Interviewer: The target is a BrnT family toxin from Brevundimonas, and the site mixes acidic side chains with leucines and tryptophans. How does a small protein cover the greasy parts without leaving polar groups stranded? We begin with a 78-residue minibinder.

Target: MLISYDEQKRAETLEHRGLDFADAGEVLFSDEPLLEALDDRKEYGEQRWQTMGPFRGDIVMIVWTLRDGAHRIISMRKCNDREKGKYHATVDRSG

Starting binder: RPERRLYFRRLNAEGRIVRIGIADDRISDEGLEAQLARAAVIVLPEELPEPPAEAARRIAARYSPEEQLERARAYLRQ

Predicted structure:
């Protein structure tokens, strides 16, 4: 299971949001329920995934793509209250 | 015509849902295949009233991956 990213983007996100792309695997490879959507309409030849799931007491949104056998992290942020509500409602409904 | 949705689910070894996917009718054939590869099961809207883990197990047992893709494509073409 491999994670990759642009180092400058990782450092900026860690500094400004307190989230490290290097930790994305704690979410993406966990056994916790994850809410996922694929957006393949905007970038031909690259599939972009949006994954929402628990991270250290929060719910985070991770945007990533598969590239060169790795999960390449594009962005990582905390979800707002509306998004957290959607996650919990969807997970509760799904058992 | 109304927007159509597909739902994707994967169970772990203990039978709990660990992936919940949603796509609309703009999904490409390649996207449909990618979603199925991450989730084992495509659930059509008419199957949603069933308890989610039971539906996922039944669909996985009844339909091959290729049959699931064809069911999804047929639903999206309606």
């Amino acid at each position: 299971m491999l994670i990759s990213y642009d180092e400058q983007k990782r450092a900026e996100t860690l500094e400004h949001r307190g989230l490290d792309f290097a930790d994305a695997g704690e979410v993406l490879f966990s056994d916790e329920p994850l809410l996922e959507a694929l957006d393949d309409r905007k970038e031909y030849g690259e599939q972009r995934w949006q994954t929402m799931g628990p991270f250290r007491g929060d719910i985070v949104m991770i945007v990533w793509t598969l590239r060169d056998g790795a999960h390449r992290i594009i962005s990582m942020r905390k979800c707002n209250d509306r998004e957290k509500g959607k996650y919990h409602a969807t997970v509760d409904r799904s058992g | 015509r109304p927007e159509r949705r597909l739902y994707f689910r994967r169970l772990n070894a203990e039978g709990r849902i660990v992936r919940i996917g949603i796509a609309d009718d703009r999904i490409s054939d390649e996207g449909l295949e990618a979603q199925l590869a991450r989730a084992a099961v495509i659930v059509l809207p008419e199957e949603l009233p069933e308890p989610p883990a039971e539906a996922a197990r039944r669909i996985a047992a009844r339909y091959s991956p290729e049959e699931q893709l064809e069911r999804a494509r047929a639903y999206l073409r309606q």

Designer: The binder's second strand pairs with the target's backbone at Leu34 and Glu36, while its first helix lies against target Leu38, Trp49 and Trp64. All the structures and outcomes here are computed predictions, not measurements. The starting design is our first running best.

Interviewer: True or false: the variant with Ile20→Pro and Ser28→Thr would outperform the running best.

Designer: False, it is predicted to fall far short, with no reliable binding arrangement. Ile20, in the second strand, hydrogen-bonds to the backbone of target Leu34 and Glu36. Proline lacks the amide hydrogen that pairing needs, making it the likely culprit, although loop residue Ser28, which bonds to target Asp40, changes too.

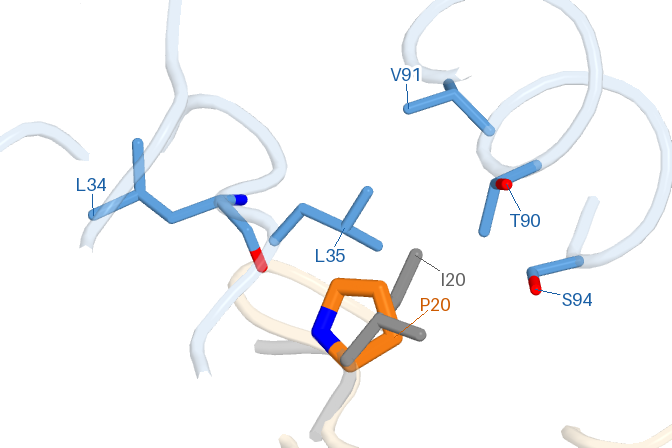
Ile20→Pro laid onto the earlier pose near target Leu34, Leu35, Thr90 and Val91, with the old side chain gray, the new one orange and the target blue. These views use one predicted model apiece and draw its polar contacts as dashes; the text follows the consensus of the predictions, so the two can differ.

Interviewer: Is Arg19→Lys a neutral change for binding?

Designer: No, it is predicted to be detrimental. Arg19, on the same strand, hydrogen-bonds to the backbone of target Leu28, Ser30 and Glu32 and rests against Leu34. Lysine instead forms a salt bridge with target Glu36, and the binder repositions. Charge alone seems insufficient: arginine's broad guanidinium can serve several carbonyls at once.

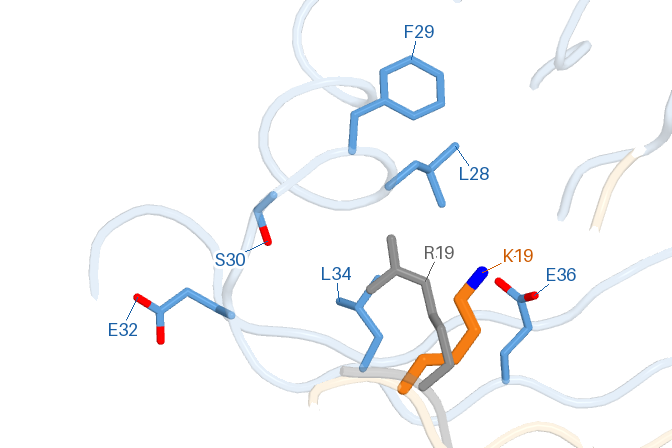
Arg19→Lys with target Leu28, Ser30, Glu32, Leu34 and Glu36.

Interviewer: Would the Ile17→Tyr variant bind more weakly than the running best, or more strongly?

Designer: Far more weakly, by prediction, with no convincing complex. Ile17, in the loop before that strand, only grazes target Pro33, so its contacts don't explain the loss. The larger ring may simply not fit.

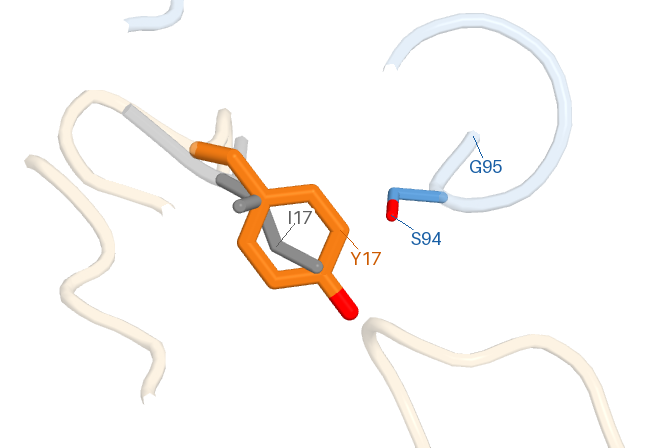
Ile17→Tyr near target Ser94 and Gly95.

Interviewer: True or false: Arg19→Phe with Leu44→Pro would beat the running best.

Designer: False, it is expected to underperform. Phe19 lies against target Leu34 and Glu36 but cannot replace arginine's hydrogen bonds. The binder shifts, and its Ile20 leaves target Thr90 and Val91. Loop position 44 has no lasting contact either way, so I suspect position 19, though proline could affect the fold.

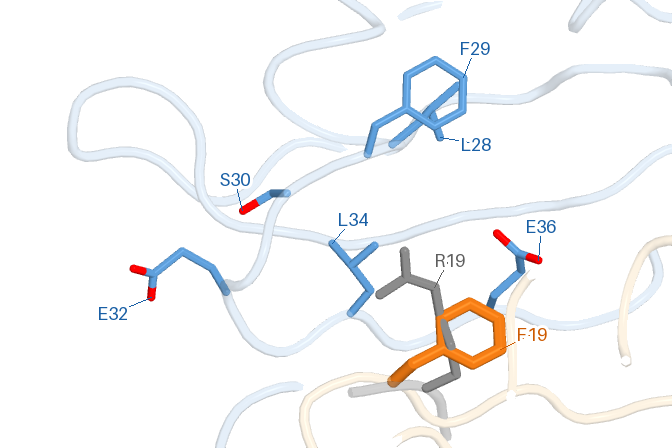
Arg19→Phe with target Leu28, Ser30, Glu32, Leu34 and Glu36.

Interviewer: Is the combination of Glu14→Leu, Arg19→Trp and Arg38→Val neutral?

Designer: No, it is predicted to be very harmful, leaving no dependable placement. Besides Arg19, it removes the first helix's Arg38, which forms a salt bridge with target Glu36 and leans on Trp49 and Trp64. Valine has neither the charge nor the reach. Loop residue Glu14, near target Asp31, also goes, so blame cannot be divided.

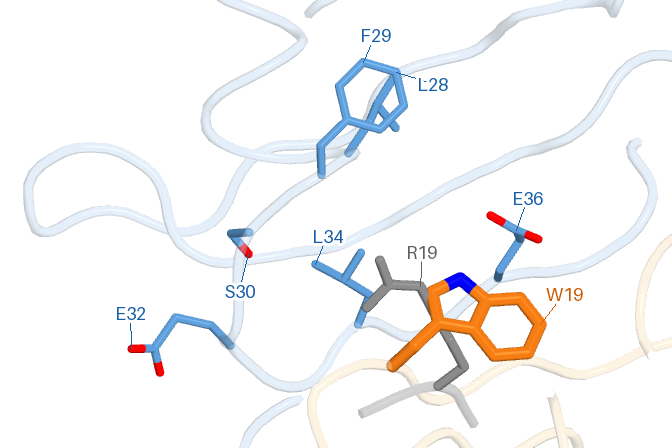
Arg19→Trp with target Leu28, Ser30, Glu32, Leu34 and Glu36.

Interviewer: Would Glu14→Asn alone bind more weakly or more strongly?

Designer: Probably neither; the predictions are roughly equal. Asparagine removes the negative charge beside target Asp31 but makes no lasting contact. That repulsion presumably costs little.

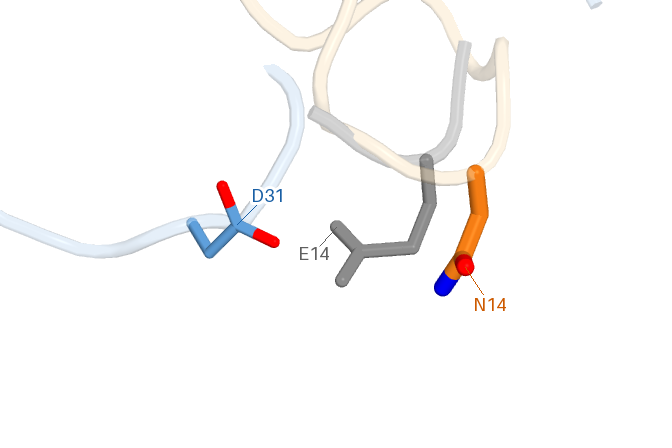
Glu14→Asn near target Asp31.

Interviewer: True or false: Arg19→Trp, Ser28→His and Gln35→Phe together would outperform the running best.

Designer: False, the variant is predicted to do far worse and finds no credible fit. Bulky rings replace Arg19, Ser28 and the helix residue Gln35, which lies against target Leu38 and Trp49. Losing arginine's backbone bonds fits the earlier results, but crowding elsewhere could contribute.

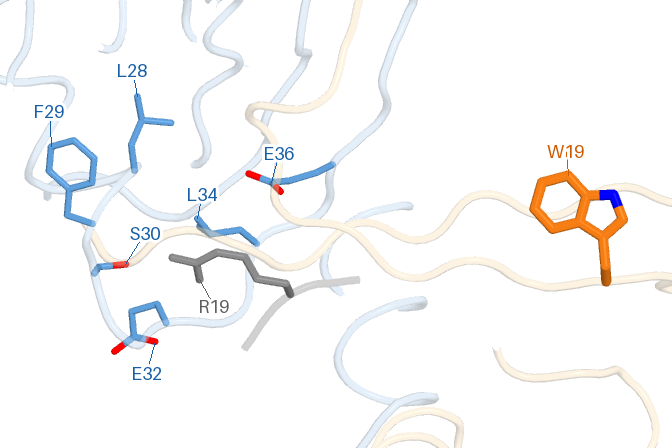
Arg19→Trp laid onto the earlier pose near target Leu28, Ser30, Glu32 and Leu34.

Interviewer: Are Ile20→Gln, Gly21→Asp and Arg38→Ser neutral as a set?

Designer: No, the prediction is a large loss, with no settled complex. Glutamine puts a polar group where Ile20 meets target Leu35, Thr90 and Val91. Strand residue Gly21 skims target Glu36, so aspartate brings acid toward acid just as the Arg38 salt bridge disappears. Any of these could be responsible.

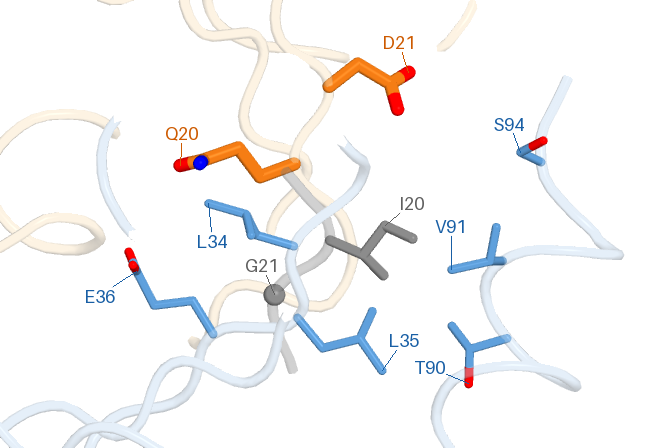
Ile20→Gln and Gly21→Asp near target Leu34, Leu35, Glu36, Thr90 and Val91.

Interviewer: Would Arg19→Phe with Ser28→Asn be weaker or stronger?

Designer: Much weaker, most likely; no trustworthy arrangement is predicted. Arginine's backbone bonds are again unavailable, and the serine that bonds to target Asp40 is replaced. The earlier Phe19 variant still docked, hinting that Asn28 adds harm, although that variant also carried Pro44.

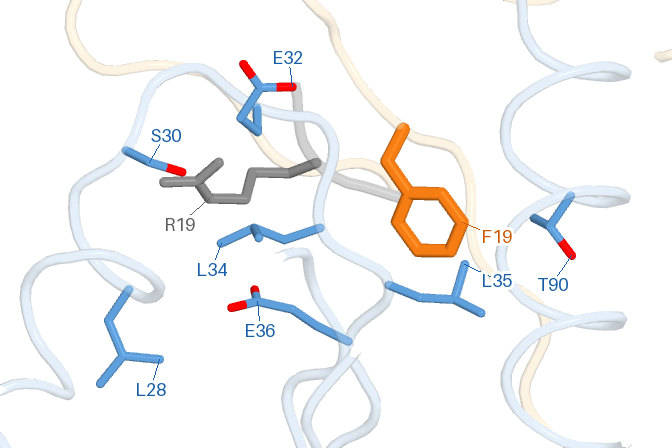
Arg19→Phe laid onto the earlier pose near target Leu28, Ser30, Glu32, Leu34 and Glu36.

Interviewer: True or false: Ser28→His with Glu30→Asp would outperform the running best.

Designer: False, it is predicted to trail badly, with no clear docking. Glu30, in the first helix, only brushes target Gln47. Histidine may be too large for serine's place beside target Asp40, though neither substitution is isolated.

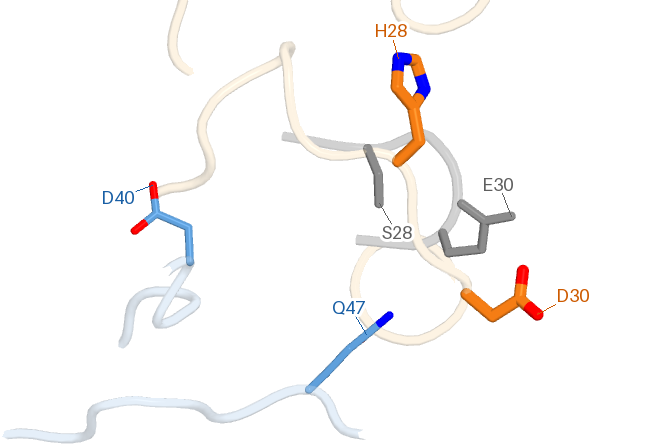
Glu30→Asp and Ser28→His near target Asp40 and Gln47.

Interviewer: Is Arg5→Pro with Arg9→Val neutral?

Designer: No, it is predicted to be beneficial, and this variant becomes the running best. Neither position holds a contact before or after, and binder Gln35 even loses touch with target Leu38, so the contacts don't explain it. Proline may stiffen the loop at 5, and valine suits the first strand at 9, perhaps steadying the fold.

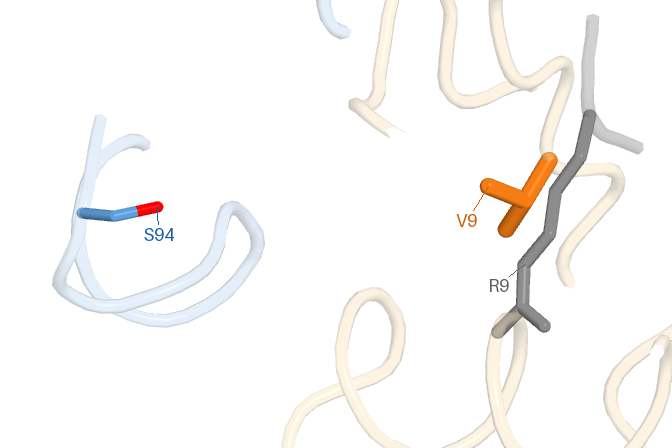
Arg9→Val near target Ser94.

Interviewer: Would adding Arg16→Val make binding weaker or stronger?

Designer: Probably neither; the two are computed to be about level, so Arg16 stays. Neither side chain engages the target consistently from this loop. Removing an arginine is apparently no benefit in itself.

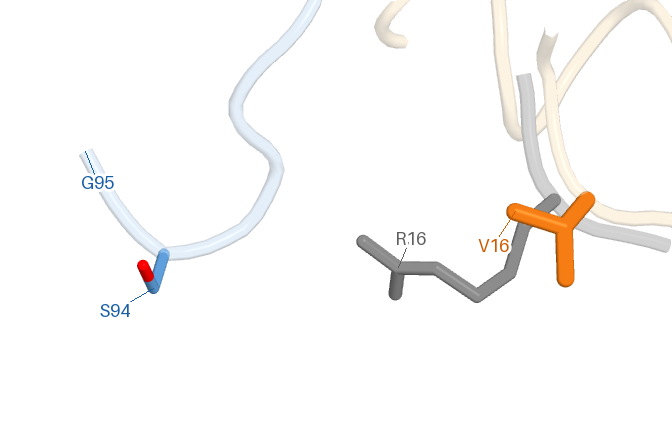
Arg16→Val near target Ser94 and Gly95.

Interviewer: True or false: Ile20→Leu, Gly31→Gln and Pro51→Asp would outperform the running best.

Designer: True, according to the prediction, and all three carry forward. Leu20 keeps the strand pairing and the contact with target Leu35, while giving up Thr90 and Val91. In the first helix, Gly31 scarcely reached target Leu38 and Asp40, whereas Gln31 lies against Gln47 and hydrogen-bonds to Trp49. Loop position 51 loses a faint touch on target Ala89.

The binder also resettles: its Phe8 meets target Trp49, and its Ile22 contacts Ala37 and bonds to the backbone of Leu38. The longer pairing and the glutamine plausibly help, but no substitution can take sole credit.

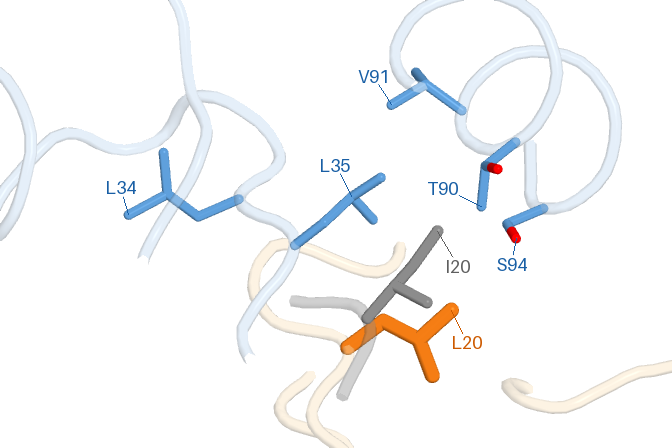
Ile20→Leu with target Leu34, Leu35, Thr90 and Val91.

Interviewer: Are Leu20→Glu, Gln31→Lys and Ala34→Gly neutral together?

Designer: No, they are predicted to be severely detrimental, with no believable complex. Glutamate puts a charge against the greasy target Leu35, and lysine cannot accept a hydrogen bond from target Trp49 as glutamine can. Glycine may also loosen the helix where Ala34 grazes target Leu66. The effects cannot be separated.

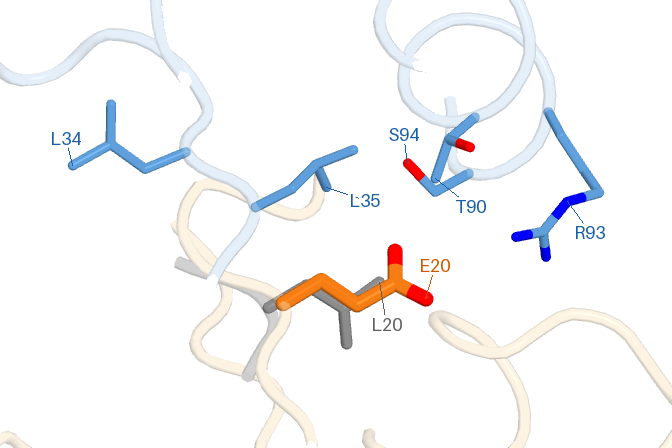
Leu20→Glu near target Leu34, Leu35, Thr90 and Arg93.

Interviewer: Would Leu20→Gly, Ile27→Gln and Gln31→Leu bind more weakly or more strongly?

Designer: Far more weakly, the prediction says, without a well-defined fit. Glycine leaves target Leu35 uncovered, loop position 27 turns polar against target Leu38, and Leu31 cannot supply the side-chain hydrogen bond to target Trp49. Each looks mismatched, though their shares are unknown.

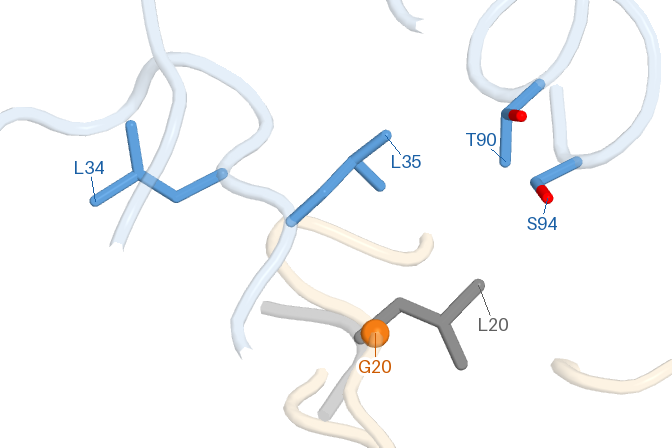
Leu20→Gly laid onto the earlier pose near target Leu34, Leu35, Thr90 and Ser94.

Interviewer: True or false: the Ala40→Met variant would outperform the running best.

Designer: True, it is predicted to bind better, and it is kept. Ala40, in the loop after the first helix, makes no lasting contact, and methionine only just reaches target Glu36. So light a touch hardly explains the gain.

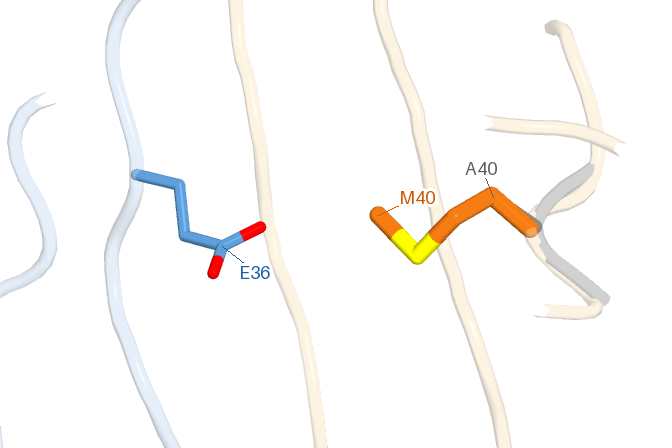
Ala40→Met near target Glu36.

Interviewer: Which design comes out best overall?

Designer: That one, carrying Arg5→Pro, Arg9→Val, Ile20→Leu, Gly31→Gln, Ala40→Met and Pro51→Asp. It is predicted to bind far better than the start, with a confidently modelled interface.

Final binder: RPERPLYFVRLNAEGRIVRLGIADDRISDEQLEAQLARAMVIVLPEELPEDPAEAARRIAARYSPEEQLERARAYLRQ

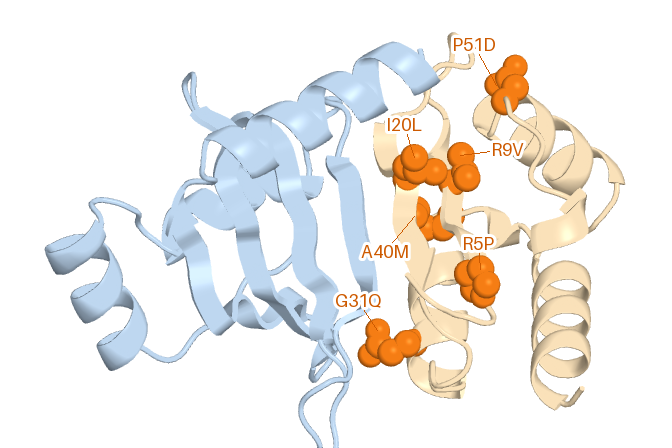
The final complex, with the target pale blue, the binder pale orange and side chains that differ from the start as orange spheres.

Interviewer: So what does this target want from a binder?

Designer: The predictions favor a strand in which binder Val18, Leu20 and Ile22 pair with the backbone of target Leu34, Glu36 and Leu38. Position 19 wants arginine, for the backbone of target Leu28, Ser30 and Glu32. Position 20 suits leucine or isoleucine against target Leu35.

Around target Trp49, the favored design places nonpolar Phe8 and Ile27 alongside Gln35 and a hydrogen-bonding Gln31. Binder Ser28 now bonds to target Gln47, while binder Arg26 and Arg38 form salt bridges with target Asp40 and Glu36, respectively. Pro5, Val9 and Met40 accompany predicted gains with little or no contact.

The predictions argue against lysine at 19 and tyrosine at 17, each unfavorable alone. With less certainty, because these come in combinations, they also discourage aromatics at 19, proline, glycine or polar residues at 20, larger residues at 28, lysine or leucine at 31, and short replacements for Arg38.